Side-chain replacements in an antibody Fv against a Nocardioides YCII-related protein

The starting design is an antibody Fv lying across a helix and neighbouring strands of its target, a YCII-related domain-containing protein from Nocardioides.

Target: MNFLLLLGGPDHHDRWDALSKDERDQAHADFIAFEKALVERGTRLAGDAVGRPETARTIHTDGTVTEGPFAESVEQLGGFILIDVPTIDDATELADLLPKRFATEIRPCLEVKLS

Starting design: VH: QVQLQESGPGLVKPSETLSLTCTVSGGSINSDGVYWGWIRQPPGKGLEWIGSIHSSGGKNYNPSLKSRVTISVDTSKNQFSLKMNSMTAADTAVYYCAREDYYLGPKNKKLPYKVFDYWGQGTLVTVSS VL: QSALTQPPSVSGAPGQRVAISCTGSSADSGYGGDVHWYQQLPRTAPKLLIYGDDNRPSGVPDRFSGSQSGTSASLVITGLQPEDEADYFCQSVDFLSSREVFGTGTKVTVL

Predicted starting complex, target first:
């Protein structure tokens, strides 16, 4: 099954930029632990880091365009990883290895048939 | 000790497919926890990572090349391979295969670092009519 | 940018100190930032020289050192020797895209 991992949190980009060297080094080790565990349980399909909220544009349902994200939340998106693992429990166990500074949402993909 | 050697054609015509093989000796391609990668270097220029394959079959590709690159493993021959479609003159480069492994820091919490520790000698591929 | 930025060249006399910078933007490194250094002697393959902040593999002389501050890293060569004349590349990985990024390369010339 495909799972979308959404990584972020409150004031995420400023908090990440403010990490000490030791905190950043630990976060890198956490990402490596995630990578090592993932290749034994499934596959990484895609992922990327995303820009700060002010770099976003939103086209609203009335057709207006504003700068900024469409979500009305203090939580900021920092990046995403798309993975293929057997179950949501596998995805949750893997996501728990990611740096504790992230809030990580685990969302199952519907894998909608297009043809 | 592990050694890597690239093999394949040195000349490819435009629009054709490059096919390179890396032969691993002094160790097994199935070694736990390592990646096997392809890196290229245009003449007089810098290094560009093409992609890597994990011993379990997991793959990562450079996003700018992903649409035309395939990396594969043949465990019976202790080899891994690169195929790159739709070659152009811009793809003229020395192509290296390399092992990517995890090294630990000696003093701190022994934190892991992912590095290319063994490289092949490289093979020049020229794309020309 | 698809590469980490390095000065194209630096030079020094034997015995001197030279430093090579390696600078990325957020688009280059993402949530990565551990910087590794490779030495490429003329017409040879690159060789791992420094990994992480300042870790030397076995066989690398202690005149080679590294440091990192923010999005910048530096390779320092003290006591410059004629055999240090080579190209030097930094490298990092972005842990979300799994993209591996090399620097533009720096040629060290020994005068």
């Amino acid at each position: 099954m495909n799972f979308l991992l959404l990584l972020g949190g409150p004031d995420h980009h400023d908090r990440w930029d403010a990490l000490s060297k030791d905190e950043r080094d630990q976060a890198h080790a956490d990402f490596i632990a995630f990578e090592k565990a993932l290749v034994e349980r499934g596959t990484r399909l895609a992922g990327d880091a995303v820009g700060r909220p002010e770099t976003a544009r939103t086209i609203h349902t009335d057709g207006t365009v504003t700068e900024g994200p469409f979500a009305e939340s203090v939580e900021q998106l920092g990046g995403f990883i798309l993975i293929d693992v057997p179950t949501i429990d596998d995805a949750t166990e893997l996501a728990d290895l990611l740096p504790k500074r992230f809030a990580t949402e685990i969302r199952p993909c519907l894998e909608v048939k297009l043809s | 000790q592990v050694q890597l050697q690239e093999s394949g054609p040195g000349l490819v015509k435009p629009s054709e497919t490059l096919s390179l093989t890396c032969t691993v000796s002094g160790g097994s391609i199935n070694s736990d926890g390592v990646y096997w990668g392809w890196i290229r270097q245009p003449p007089g220029k810098g290094l560009e990572w093409i992609g890597s394959i994990h011993s379990s079959g997991g793959k990562n590709y450079n996003p700018s090349l992903k649409s035309r690159v395939t990396i594969s493993v043949d465990t019976s021959k202790n080899q891994f391979s690169l195929k790159m479609n739709s070659m152009t003159a811009a793809d003229t480069a020395v192509y290296y295969c390399a092992r990517e492994d995890y090294y630990l820091g000696p003093k701190n919490k022994k934190l892991p670092y992912k590095v290319f520790d063994y490289w092949g000698q490289g093979t020049l591929v020229t794309v020309s009519s | 940018q698809s590469a980490l930025t390095q000065p194209p060249s630096v030079s020094g006399a034997p015995g001197q100190r030279v430093a090579i910078s390696c600078t990325g933007s957020s688009a280059d490194s993402g949530y990565g930032g551990d910087v590794h250094w490779y030495q490429q002697l003329p017409r040879t393959a690159p060789k791992l020289l420094i990994y992480g902040d300042d870790n030397r593999p076995s066989g690398v002389p202690d005149r080679f050192s590294g440091s990192q501050s923010g999005t910048s890293a530096s390779l320092v060569i003290t006591g410059l020797q004629p055999e240090d004349e080579a190209d030097y590349f930094c490298q990092s990985v972005d842990f979300l895209s799994s993209r591996e990024v090399f620097g533009t390369g720096t040629k060290v010339t020994v005068l």

Numbering is sequential along each chain; antibody residues are marked VH or VL, and unmarked residues are the target's. The VH loops follow the helix from Asp25 to Val39, while VL Tyr31, VL Phe95 and VL Leu96 gather around target Phe31. All structures, and all verdicts on binding, come from computation rather than experiment. Each design is made from the best so far, called the template.

1. Glutamine goes in place of VH Asn60, a CDR-H2 residue that only grazes Glu35 and Arg44. The design is predicted to bind about as well, and the template stays. The longer amide hydrogen-bonds to Glu35, apparently to little benefit.

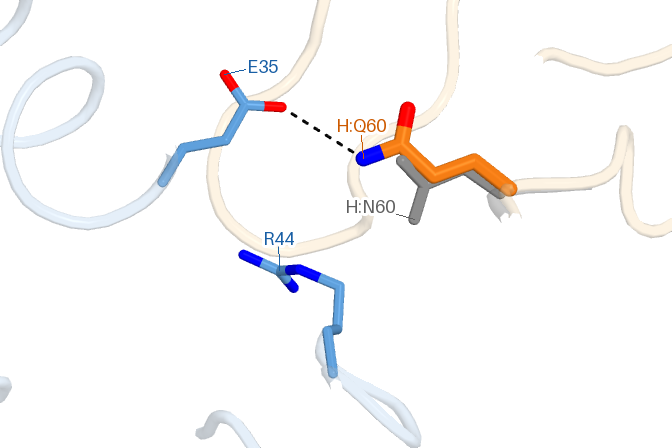
Glutamine (orange) in place of VH Asn60 (gray), with target Glu35 and Arg44 (blue). These views use one predicted model apiece and draw its polar contacts as dashes; the description keeps to bonds found in a majority of the models.

2. Tryptophan takes the place of VH Pro112, which rests against Ala29 and Ile32 from CDR-H3. By the model, binding is less likely. Tryptophan keeps Ile32 and adds a backbone hydrogen bond to His28, but leaves Ala29, and VL Gly32 loses its own bond to His28. The bulky ring probably disturbs how the loops sit.

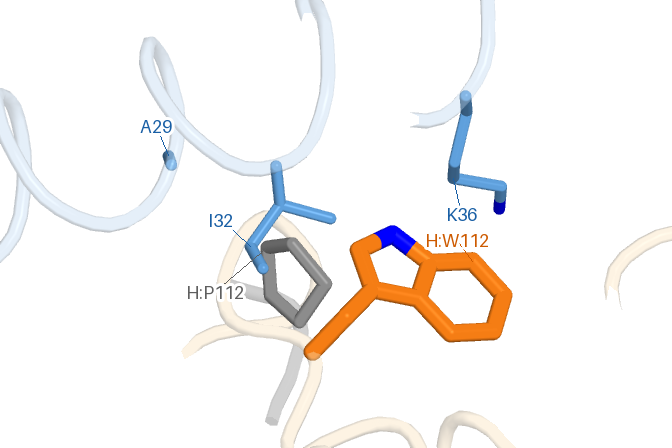
Tryptophan in place of VH Pro112, with target Ala29, Ile32 and Lys36.

3. This design has threonine in place of VL Gly33, which brushes His28, and glutamine in place of VL Phe95, which covers His28, Phe31 and Ile32 from CDR-L3. It is predicted to bind far worse. No reliable arrangement emerges; lost hydrophobic packing is a plausible cause, though threonine could also crowd CDR-L1.

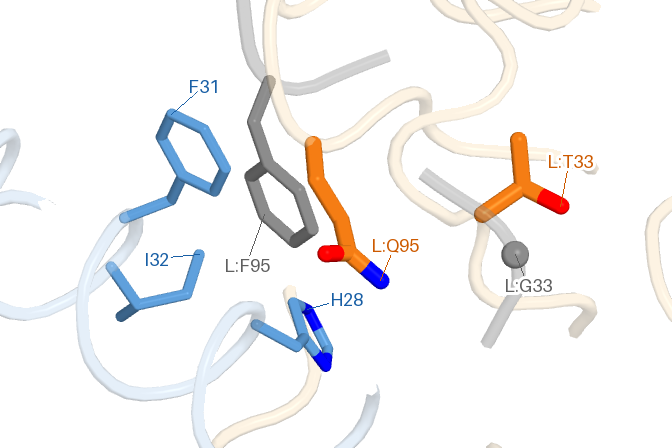
Threonine and glutamine in place of VL Gly33 and VL Phe95, with target His28, Phe31 and Ile32.

4. Phenylalanine goes in place of VH Lys109, which has no lasting target contact, and asparagine in place of VL Asp53, the CDR-L2 salt-bridge partner of Lys21. The model finds binding much less likely. It cannot place the Fv with confidence, perhaps because the charge pair is gone or CDR-H3 changes shape.

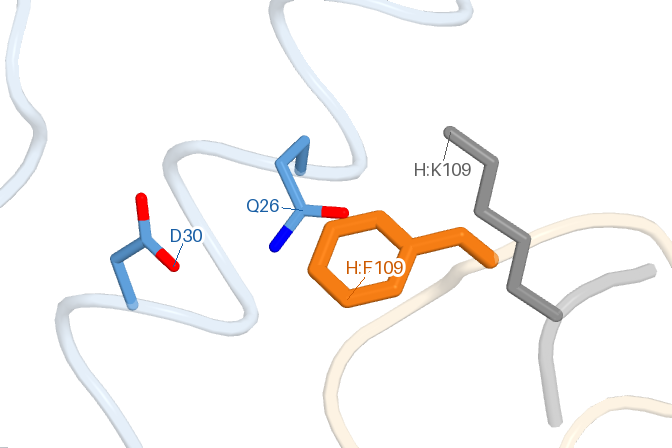
Phenylalanine in place of VH Lys109, overlaid on the template's pose, with target Gln26 and Asp30.

5. Histidine stands in place of VL Gly33, beside His28, and lysine in place of VL Leu96, which nestles among Phe31, Asp48, Ala49, Gly79 and Ile81. Predicted binding is far worse. The complex is too uncertain to read, but burying a charge in that largely apolar pocket would be costly, and histidine may contribute.

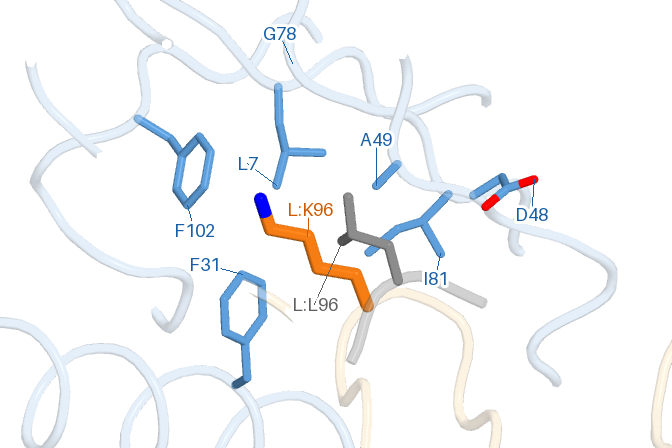
Lysine in place of VL Leu96, overlaid on the template's pose, with target Phe31, Ala49 and Ile81.

6. Valine goes in place of VH His54, which touches Val39, and aspartate in place of VL Ser98, which hydrogen-bonds to Arg44. The design is less likely to bind, by the model. Valine still meets Val39, and aspartate forms a salt bridge with Arg44 but lies near Glu35. That repulsion may outweigh the gain, though neither replacement is tested alone.

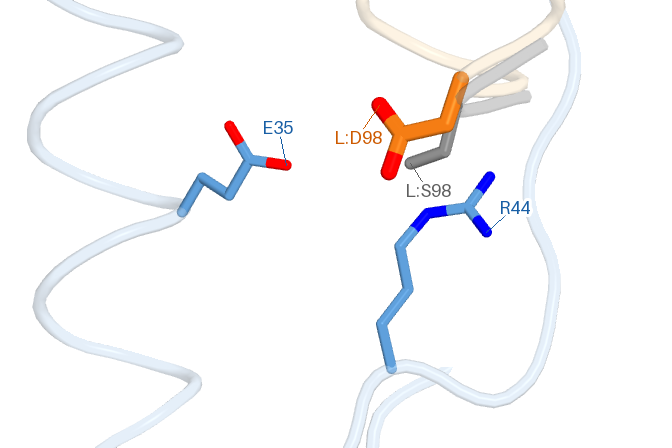
Aspartate in place of VL Ser98, with target Glu35 and Arg44.

7. Phenylalanine takes the place of VL Leu96 in the pocket, and tryptophan that of VL Ser97, against Asp48; both old residues hold Arg44 through their backbones. The pair is predicted to bind far worse. There is no dependable structure, so crowding by adjacent large rings is only a guess.

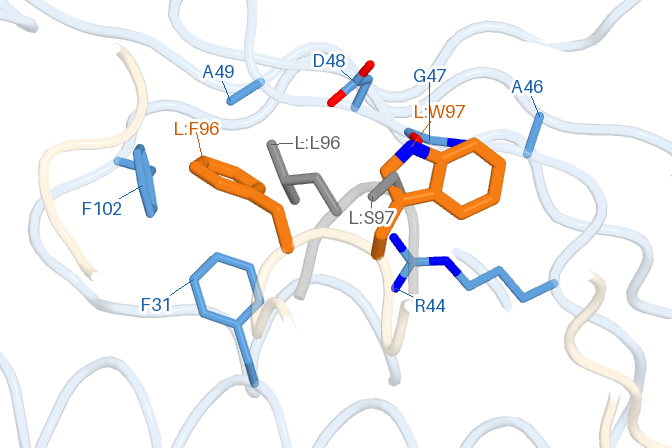
Phenylalanine and tryptophan in place of VL Leu96 and VL Ser97, with target Phe31, Arg44 and Asp48.

8. Histidine goes in place of VH Tyr102, which lies along Ile32 and Lys36 and hydrogen-bonds to Glu35, and phenylalanine in place of VH Pro112, over Ala29 and Ile32. Binding becomes much less likely, by the model. Both new residues touch only Ile32, suggesting that CDR-H3 loses much of its hold on the helix.

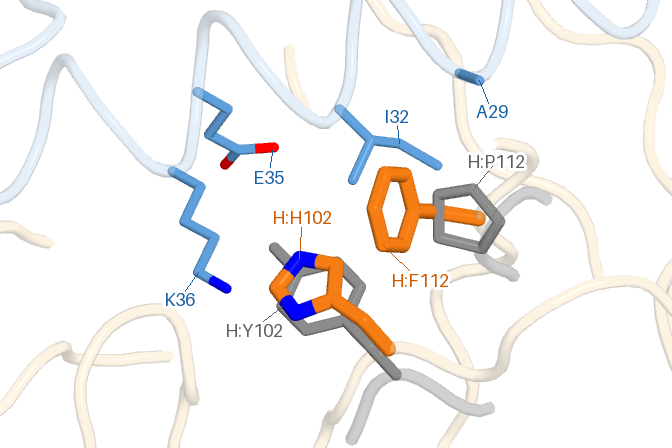
Histidine and phenylalanine in place of VH Tyr102 and VH Pro112, with target Ala29, Ile32, Glu35 and Lys36.

9. Glycine stands in place of VL Ser98, which leans on Arg44 and hydrogen-bonds to it. This design is predicted to bind better and becomes the template. Glycine hardly meets Arg44, which now bonds to the backbone of VL Phe95 instead of VL Ser97, while VH Ser56 gains a hydrogen bond to the Val39 backbone. Added flexibility may let the Fv settle more comfortably.

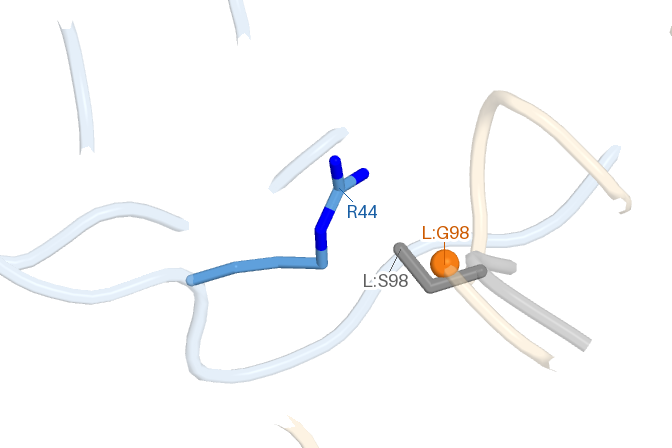
Glycine in place of VL Ser98, with target Arg44.

10. Leucine takes the place of VH Pro112, which in this template contacts just Ile32. The prediction is for worse binding. Leucine retains Ile32 and adds a backbone hydrogen bond to His28, so the contacts do not explain the drop; proline's rigidity may be what matters.

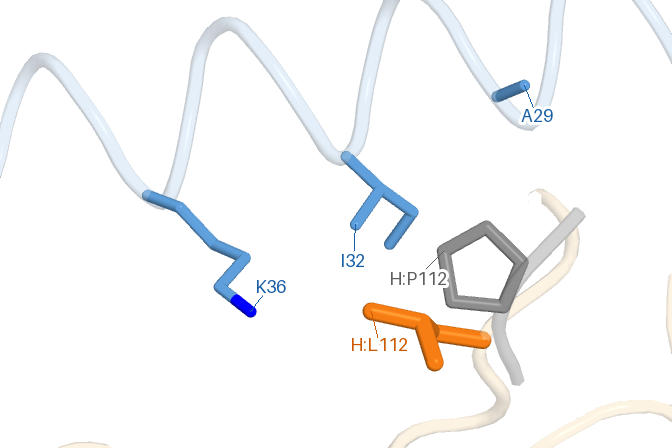
Leucine in place of VH Pro112, with target Ala29, Ile32 and Lys36.

11. Methionine goes in place of VH Pro112, on Ile32, and glutamate in place of VL Ser97, now only skimming Arg44, Gly47 and Asp48. By the model, this design is far less likely to bind. Its placement is unresolved, but repulsion from Asp48 could compound the loss of proline.

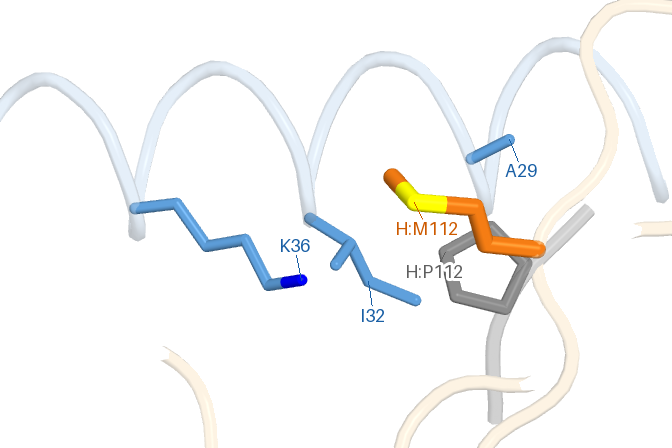
Methionine in place of VH Pro112, with target Ala29, Ile32 and Lys36.

12. Tyrosine stands in place of VH His54, against Val39. Predicted binding is essentially unchanged, and the template keeps histidine. Tyrosine holds Val39 and adds packing and a hydrogen bond with Glu40, a gain possibly offset as VL Asp34 loses its bond to His28.

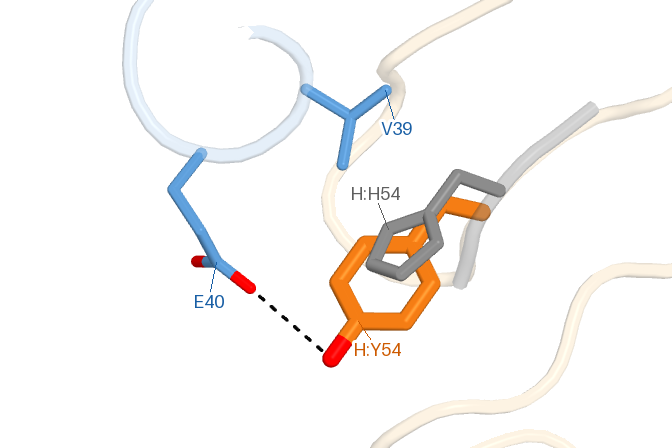
Tyrosine in place of VH His54, with target Val39 and Glu40.

13. Alanine takes the place of VL Gly32, whose backbone bonds to His28, and leucine that of VL Phe95, over His28, Phe31 and Ile32. The model makes binding less likely. Alanine preserves its hydrogen bond, whereas leucine gives up Ile32 and the backbone bond to Arg44, making the missing ring the likelier cause.

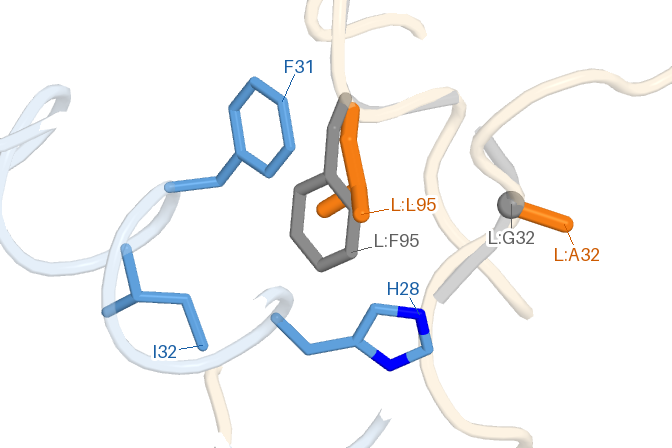
Alanine and leucine in place of VL Gly32 and VL Phe95, with target His28, Phe31 and Ile32.

14. In CDR-L1, arginine goes in place of VL Gly30, which scarcely reaches Trp16 and Ala49, and phenylalanine in place of VL Gly32, backbone-bonded to His28. The design is predicted to bind better, and both replacements enter the template. Arginine lies against Trp16, bonds to it through the backbone and forms a salt bridge with Asp17, despite Arg52 nearby. Phenylalanine simply keeps the His28 bond, so the contacts point to arginine without isolating it.

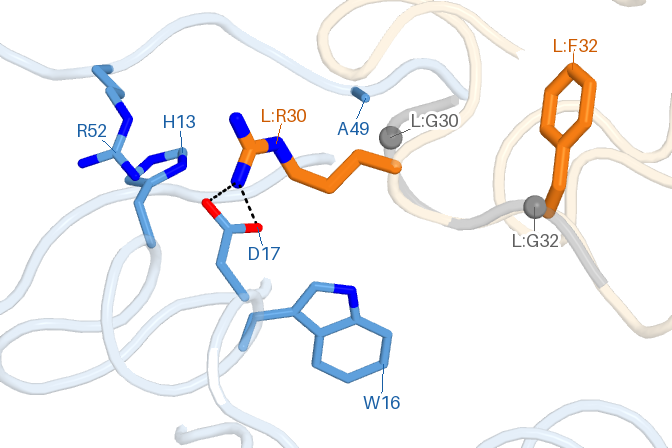
Arginine and phenylalanine in place of VL Gly30 and VL Gly32, with target Trp16, Asp17 and Arg52.

15. Serine stands in place of VH Lys114, which pairs with Glu35, and leucine in place of VL Arg30, which pairs with Asp17. The result is much less likely to bind, by the model. Leucine stays on Trp16, but serine makes no persistent contact. Losing both salt bridges probably accounts for it, in unknown shares.

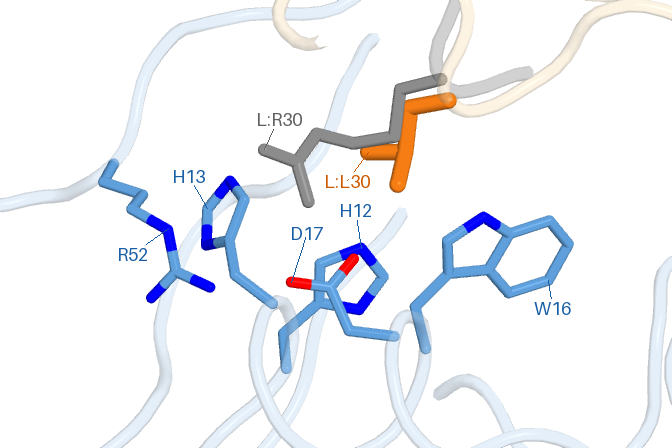
Leucine in place of VL Arg30, with target Trp16, Asp17 and Arg52.

16. Leucine goes in place of VH Tyr35, now touching Val39 from CDR-H1, and phenylalanine in place of VL Leu96, in the pocket by Phe31 and Ile81. Predicted binding is better, and this becomes the template. Leucine keeps Val39, and phenylalanine extends the pocket contacts to Leu7, Phe80 and Phe102, while VL Tyr31 lets go of Gly78 and Phe102. Fuller packing is the likely reason, though leucine may help. Design 7 may therefore have suffered from its tryptophan or its different template.

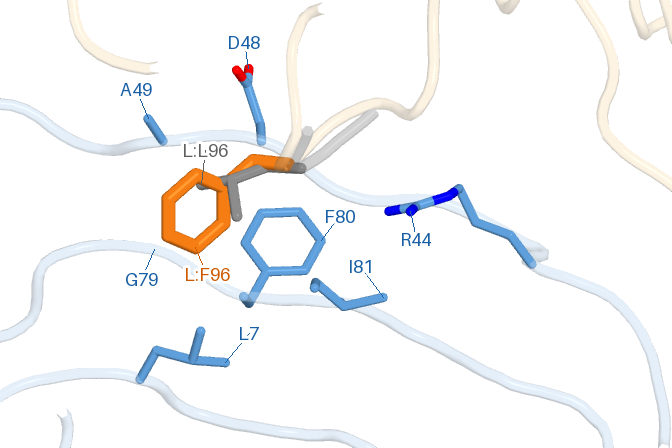
Phenylalanine in place of VL Leu96, with target Leu7, Phe80 and Ile81.

Design 16 is the best overall and is predicted to bind far better than the start, with a confidently modelled interface. It carries VH Leu35, VL Arg30, VL Phe32, VL Phe96 and VL Gly98.

Final design: VH: QVQLQESGPGLVKPSETLSLTCTVSGGSINSDGVLWGWIRQPPGKGLEWIGSIHSSGGKNYNPSLKSRVTISVDTSKNQFSLKMNSMTAADTAVYYCAREDYYLGPKNKKLPYKVFDYWGQGTLVTVSS VL: QSALTQPPSVSGAPGQRVAISCTGSSADSRYFGDVHWYQQLPRTAPKLLIYGDDNRPSGVPDRFSGSQSGTSASLVITGLQPEDEADYFCQSVDFFSGREVFGTGTKVTVL

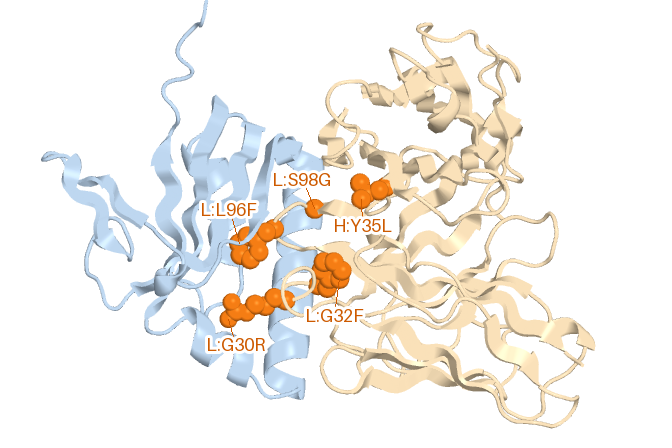
The final complex, with the target pale blue, the Fv pale orange and the replaced side chains as orange spheres.

The predictions favor an aromatic core for this interface: VL Phe95 over His28, Phe31 and Ile32, and VL Phe96 in the pocket by Leu7 and Ile81. Around it they favor complementary charges, with VL Arg30 facing Asp17, VH Lys114 facing Glu35 and VL Asp53 facing Lys21, along with VH Tyr102 on the helix, although all of these preferences rest on paired replacements. Single replacements support proline at VH 112 and glycine at VL 98, while extra hydrogen bonds from VH 54 or VH 60 bring no clear gain. The changes to avoid appear to be bulk at VH 112, polar side chains in the core, lost salt bridges and, more tentatively, larger residues at VL 33 or VL 97 and new acids near Glu35 or Asp48.